An arginine on a helix of the target, a bacterial YdhG-like domain-containing protein, is the most distinctive residue of this site: its long side chain offers both a nonpolar stem and a charged tip. The binder is a 119-residue nanobody. All structures and outcomes described here come from computation, and none has been measured.

Target sequence: MAQPNKTVENDAAVEDCLDRVEPPERQADGRTVAALMARLSGETAHMWGAGIIGFGRYHYRYDSGREGDMCRIGFAPRKAELVFYLAGLDEADFAPLGRHRRGKGCLYIKRLSQIDMAVLERLIVQSIDHMDRIYPR

Starting nanobody: QVQLQESGGGLVQAGGSLRLSCAASGIIGEVLYAAWYRQTPGKQRERIAIIYFGGSTQYVDSVKGRFTISRDDAKNTMYLQMNSLIPEDTAVYYCNLRVLSNGRRTDFWGRGTQVTVSS

Numbering is sequential along each chain and follows no antibody scheme. The nanobody's CDR2 lies against that arginine, the target's Arg122. CDR1 reaches the target's Arg39, Val125 and Asp129, and CDR3 spans its Ser41, Gly42 and Asp132. Each round mutates the parent sequence, meaning the best design so far, and is compared with it.

## Round 1: Y52H

The binder's Tyr52, in CDR2, rests against the target's Arg122, Val125 and Gln126. With histidine here, predicted affinity decreases sharply, and the parent stays. The variant has no reliable modelled pose, but the smaller, more polar ring probably covers this stretch of helix less well.

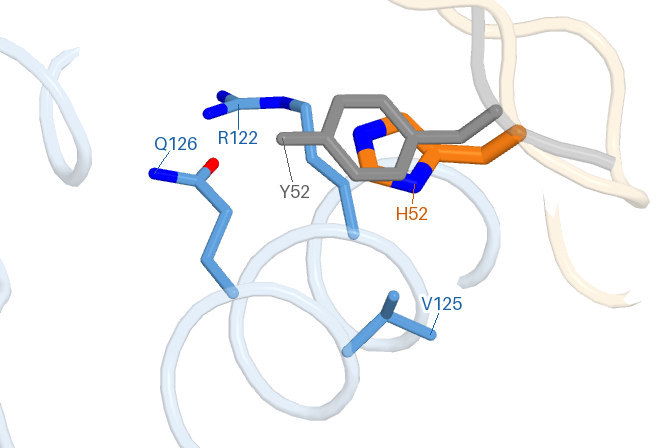
Y52H beside the target's Arg122, Val125 and Gln126, with the old side chain gray, the new one orange and target residues blue. In every panel, a dashed line is a polar contact in that particular model; the text follows the consensus of the predictions, so the two can differ.

## Round 2: S56T

Ser56 of CDR2 lies against the target's Arg122 and hydrogen-bonds to it. Threonine is predicted to be tolerated, scoring about level with the parent, which is kept. Thr56 touches the target's Ala118 and Val119 in place of Arg122, so new nonpolar contact may balance the lost bond.

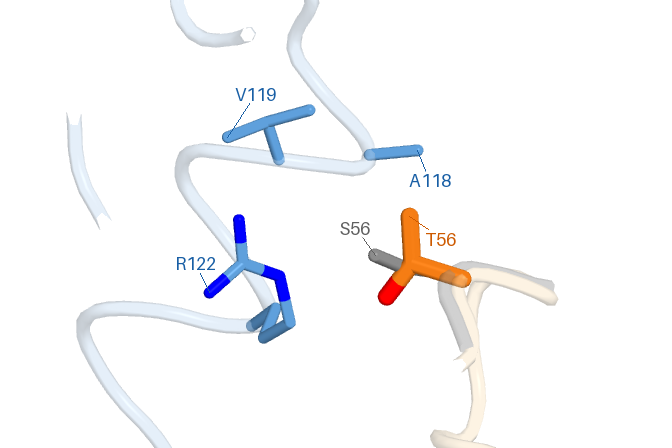
S56T with the target's Ala118, Val119 and Arg122.

## Round 3: F53S

Phe53, also in CDR2, presses on the target's Arg39, Leu40 and Glu121. Serine sends computed binding up by a large margin, and F53S enters the parent sequence.

Ser53 hydrogen-bonds to Glu121. In CDR1, Leu32 now meets the target's Leu40 and Glu30 lies against Arg39, though Glu30 also comes near the like-charged Glu121. The likely reading is that a small hydroxyl suits the carboxylate better than a phenyl ring does, and leaves room for CDR1 to settle in.

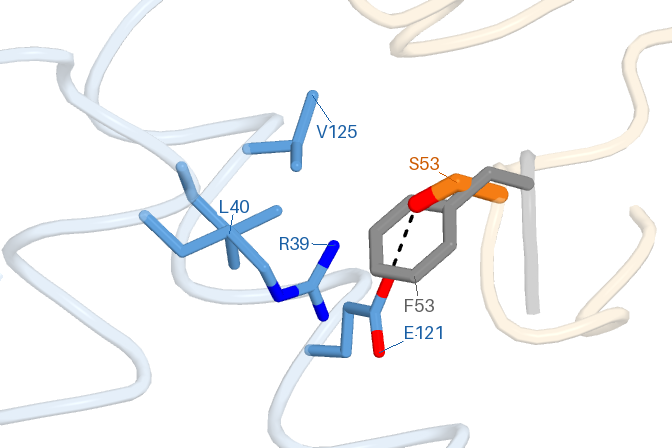
F53S with the target's Arg39, Leu40, Glu121 and Val125.

## Round 4: Y52E

Glutamate replaces the binder's Tyr52, the ring lying across the target's Arg122, Val125 and Gln126. The calculation strongly disfavors it, and the tyrosine remains. No dependable pose emerges. An acid could in principle pair with Arg122, but that apparently cannot replace a broad aromatic surface.

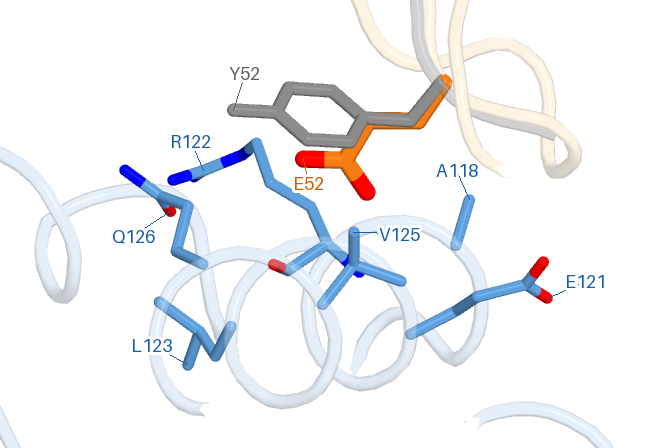
Y52E laid onto the earlier design's pose, with the target's Ala118, Glu121, Arg122, Leu123, Val125 and Gln126.

## Round 5: Y33F

Tyr33 of CDR1 contacts the target's Val125 and Asp129 and hydrogen-bonds to the latter. Phenylalanine, which lacks only the hydroxyl, scores far below the parent and is dropped.

Phe33 still touches Asp129 but loses the hydrogen bond and Val125. The framework's Arg47 gains a salt bridge to Asp129, while the binder's Ser53 loses its bond to Glu121 and Leu32 leaves Leu40. The hydroxyl seems to hold the wider interface in register.

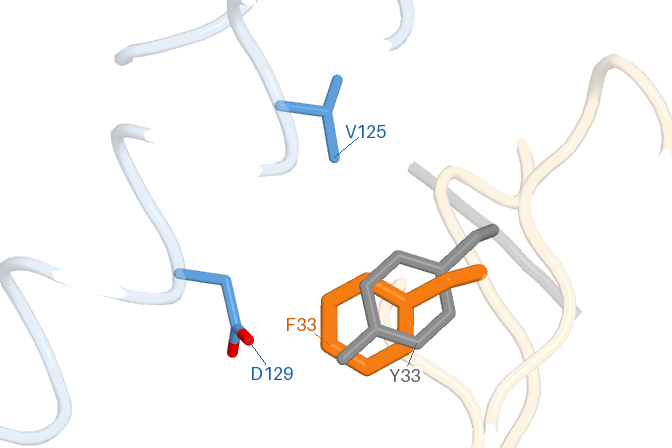
Y33F with the target's Val125 and Asp129.

## Round 6: L100T and R105N

Both mutations fall in CDR3. Leu100 sits on the target's Ser41 and Gly42. Arg105 hydrogen-bonds to the Ser41 backbone, lies along Ile128 and forms a salt bridge with Asp132, close to the like-charged Arg137. Together the changes are predicted to be very damaging, and neither is kept.

Thr100 takes up a bond to the Ser41 backbone and Asn105 bonds to Asp132, but the salt bridge and the Ile128 contact disappear. In CDR2, Ser56 and Gln58 lose their hydrogen bonds too. Shorter polar side chains may fit this end of the site poorly, though the cost cannot be assigned to either one.

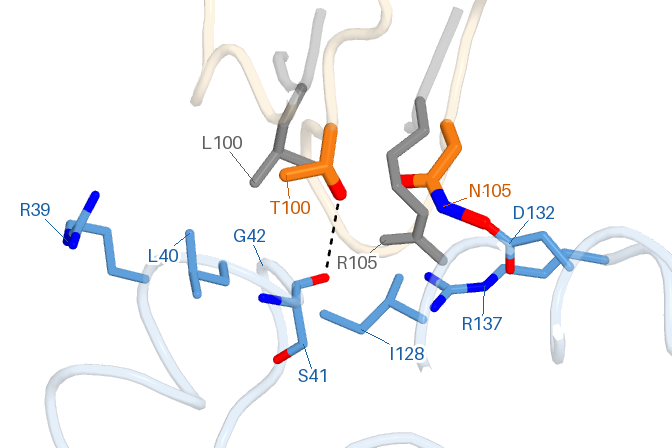
R105N and L100T with the target's Arg39, Leu40, Ser41, Gly42, Ile128, Asp132 and Arg137.

## Round 7: R105I

Here the binder's Arg105, which links the target's Ser41, Ile128 and Asp132, changes alone to isoleucine. Computed binding goes down steeply, so the parent is unchanged. The model cannot place the variant with confidence. Isoleucine might suit Ile128, but it offers nothing to Asp132 or the Ser41 backbone.

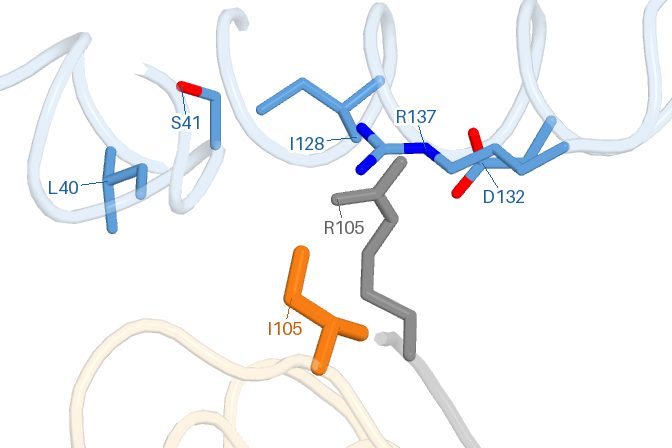
R105I with the target's Leu40, Ser41, Ile128, Asp132 and Arg137.

## Round 8: Y52N

Asparagine takes the place of the binder's Tyr52 over the target's Arg122, Val125 and Gln126. The variant scores well below the parent and is set aside. Its pose is uncertain, but after histidine and glutamate, the result suggests that smaller polar groups cannot do the work of the large ring.

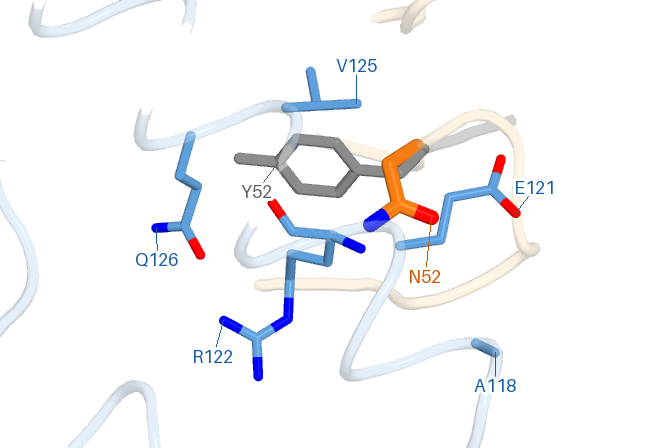
Y52N laid onto the earlier design's pose, with the target's Ala118, Glu121, Arg122, Val125 and Gln126.

## Round 9: R105M

Methionine is a long, uncharged substitute for the binder's Arg105, which runs along the target's Ile128 and bonds to Ser41 and Asp132. Predicted affinity decreases greatly, and arginine stays. Again there is no trustworthy pose. Length alone appears insufficient, and the charged, hydrogen-bonding tip is probably worth its proximity to the target's Arg137.

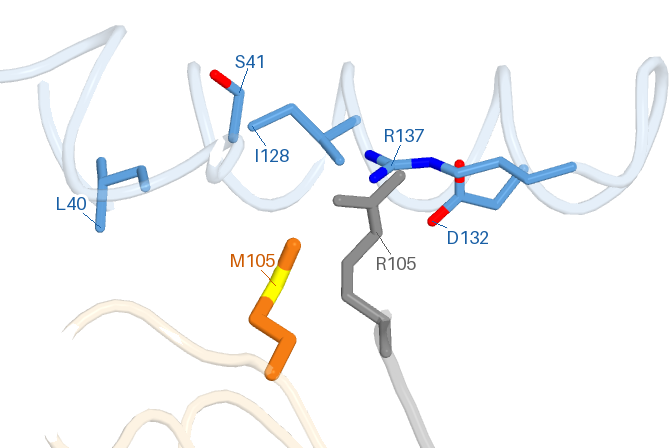
R105M with the target's Leu40, Ser41, Ile128, Asp132 and Arg137.

## Round 10: Q58L

Gln58 of CDR2 hydrogen-bonds to the target's Asp93 and leans on Arg122. Leucine is favored by the calculation, and Q58L is carried forward. Leu58 keeps the Arg122 contact and gives up the bond to Asp93. A nonpolar side chain plausibly suits the arginine's stem, while the lost bond may have gained little over bonding to water.

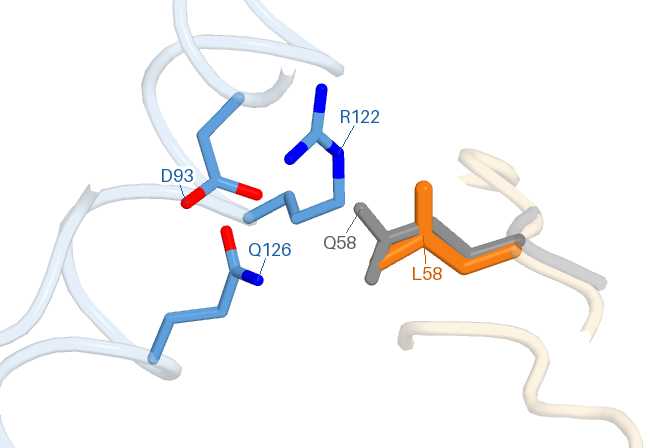
Q58L with the target's Asp93, Arg122 and Gln126.

## Round 11: S56G

Glycine removes the side chain of the binder's Ser56, which touches and hydrogen-bonds to the target's Arg122. This is predicted to be highly damaging and is not adopted. No convincing pose is found. Since threonine manages without that bond, the likelier problem is having no side-chain contact at all, or a more flexible loop.

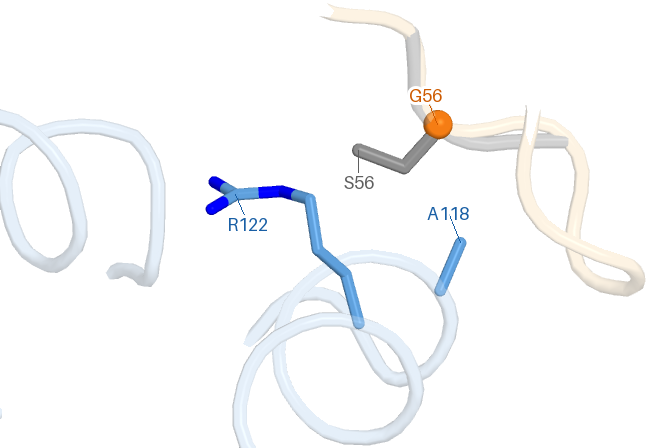
S56G laid onto the earlier design's pose, with the target's Ala118 and Arg122.

## Round 12: G54P

The backbone of Gly54, in CDR2, hydrogen-bonds to the target's Glu121. With proline, computed binding falls a long way, and the parent keeps its glycine.

Pro54 only grazes Ala118 and Glu121. Proline has no amide hydrogen to donate and restricts the backbone, either of which could explain the lost bond. CDR1 loosens as well, with Leu32 leaving the target's Leu40 and Tyr33 leaving Val125.

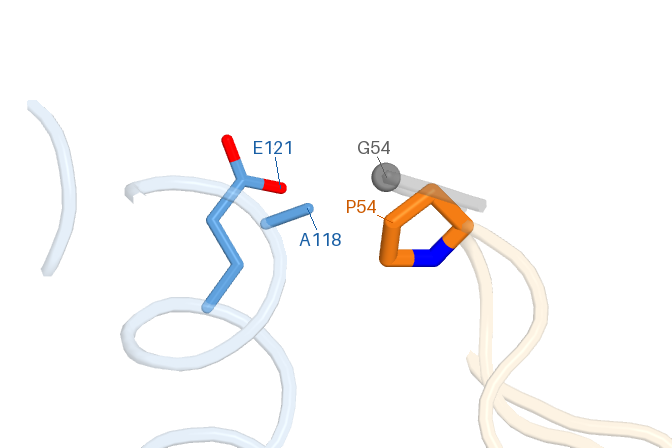
G54P with the target's Ala118 and Glu121.

## Round 13: S56D and R98K

The binder's Ser56, hydrogen-bonded to the target's Arg122, becomes aspartate. Arg98 of CDR3, which forms salt bridges with the target's Asp129 and Asp132, becomes lysine. Predicted affinity increases, and both mutations join the parent sequence.

Asp56 forms a salt bridge with Arg122 and sits against it, Ala118 and Val119. Lys98 merely brushes Asp129. The contacts point to Asp56 as the source of the gain, but this round alone cannot separate the two.

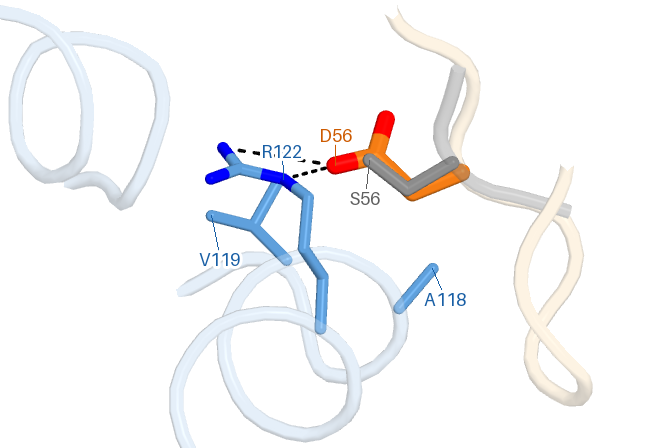
S56D with the target's Ala118, Val119 and Arg122.

## Round 14: L100F

In the current parent, Leu100 of CDR3 covers the target's Leu40, Ser41 and Gly42. Phenylalanine scores below it, so leucine is retained. Phe100 reaches only Gly42, and the binder's Leu32 loses touch with Leu40. The rigid ring may be too bulky to settle where the helix turns into a loop.

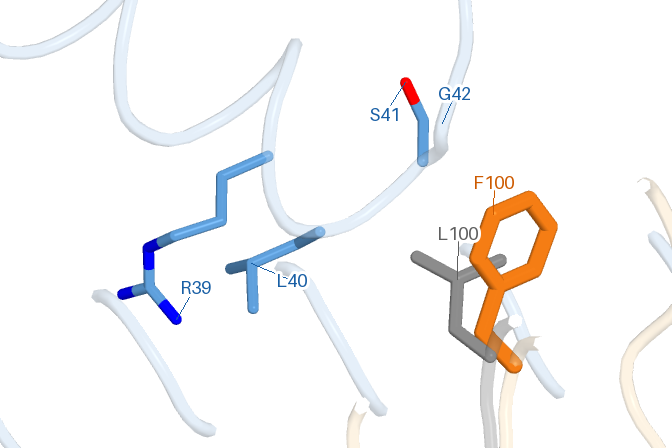
L100F with the target's Arg39, Leu40, Ser41 and Gly42.

## Round 15: D56S

The binder's Asp56, paired with the target's Arg122 and touching Ala118 and Val119, reverts to serine while Lys98 stays. Computed binding goes down, and the parent keeps aspartate.

Ser56 hydrogen-bonds to Arg122 again, without the salt bridge or the Ala118 and Val119 contacts. This isolates a predicted benefit of Asp56, probably from charge pairing and a closer fit. Whether Lys98 helps remains unsettled.

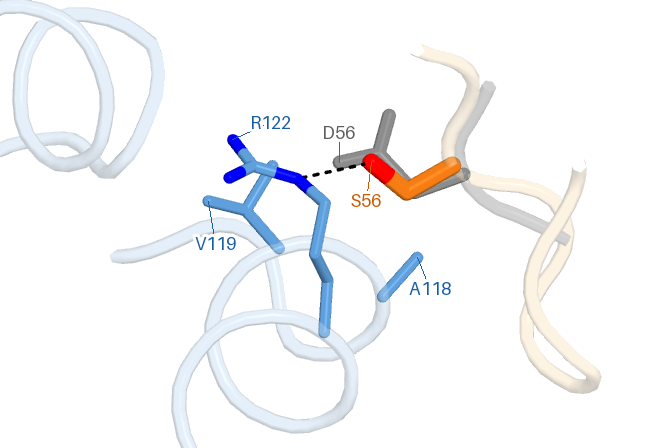
D56S with the target's Ala118, Val119 and Arg122.

## Round 16: L58D and L100V

The binder's Leu58 rests on the target's Arg122, and Leu100 on Leu40, Ser41 and Gly42. Changing them to aspartate and valine is disfavored by the calculation, and both leucines stay.

Asp58 makes no lasting contact and Val100 only skims the target from Arg39 to Gly42, although the binder's Gly103 gains a backbone hydrogen bond with Gly42. Lost packing at either position could account for the decline.

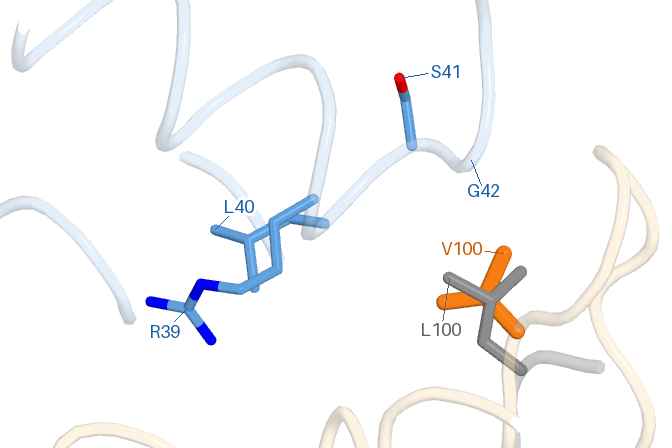
L100V with the target's Arg39, Leu40, Ser41 and Gly42.

## Round 17: L58D

Aspartate now replaces the binder's Leu58 on its own, at the contact with the target's Arg122. Predicted affinity decreases by a wide margin, and the mutation is discarded.

Asp58 again finds no stable partner, so a nearby arginine does not guarantee a salt bridge. This position seems to need packing against the stem. The milder loss in round 16 hints that Val100 compensates in part, but it is never tested alone.

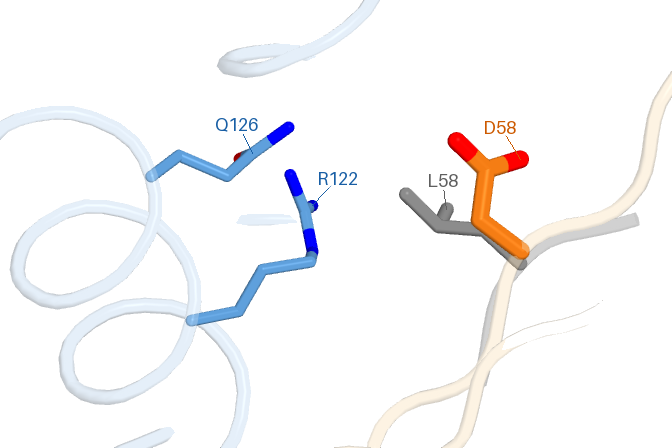
L58D with the target's Arg122 and Gln126.

## Round 18: Y52E

Glutamate is tried again at the binder's Tyr52, which still lies on the target's Arg122, Val125 and Gln126, now with Asp56 and Leu58 nearby. The variant scores far below the parent, which stands. As in round 4, no reliable pose results, suggesting that the changed neighbors do not relieve the need for the ring.

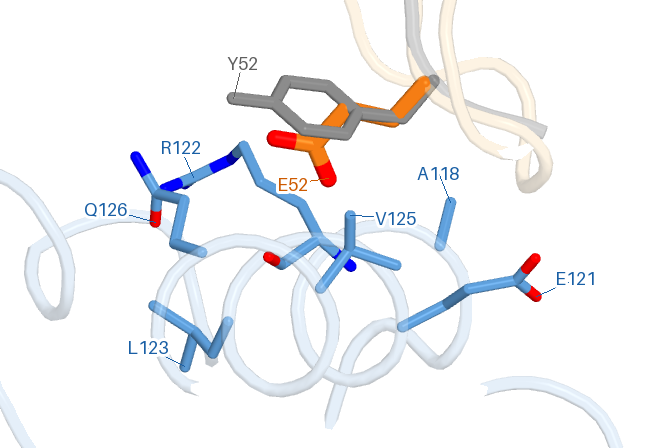
Y52E laid onto the earlier design's pose, with the target's Ala118, Glu121, Arg122, Leu123, Val125 and Gln126.

## What the target wants

The best design is the parent made in round 13, carrying F53S, S56D, Q58L and R98K. Its predicted affinity is far above that of the starting nanobody, and its interface is modelled with confidence.

Final nanobody: QVQLQESGGGLVQAGGSLRLSCAASGIIGEVLYAAWYRQTPGKQRERIAIIYSGGDTLYVDSVKGRFTISRDDAKNTMYLQMNSLIPEDTAVYYCNLKVLSNGRRTDFWGRGTQVTVSS

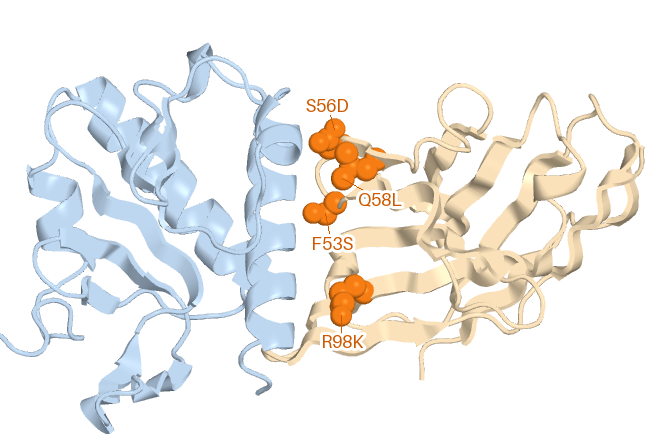
The whole final complex, with the target pale blue, the binder pale orange and the side chains that differ from the start as orange spheres.

The predictions favor surrounding the target's Arg122 with complementary CDR2 side chains: tyrosine at 52, extending over Val125 and Gln126, aspartate at 56 for the charge, and leucine at 58 for packing. At the target's Glu121 they favor small hydrogen-bond donors, namely Ser53 and the backbone of Gly54.

Elsewhere the calculation prefers the binder's Tyr33, with its hydroxyl on Asp129, and Arg105, spanning Ser41, Ile128 and Asp132. Leucine at 100 fits the target from Leu40 to Gly42, while the salt bridges of the original Arg98 appear dispensable when Asp56 is present.

The choices predicted to weaken binding are smaller polar residues at binder position 52, phenylalanine at 33, 53 or 100, proline at 54, glycine at 56, aspartate at 58, and nonpolar replacements for Arg105.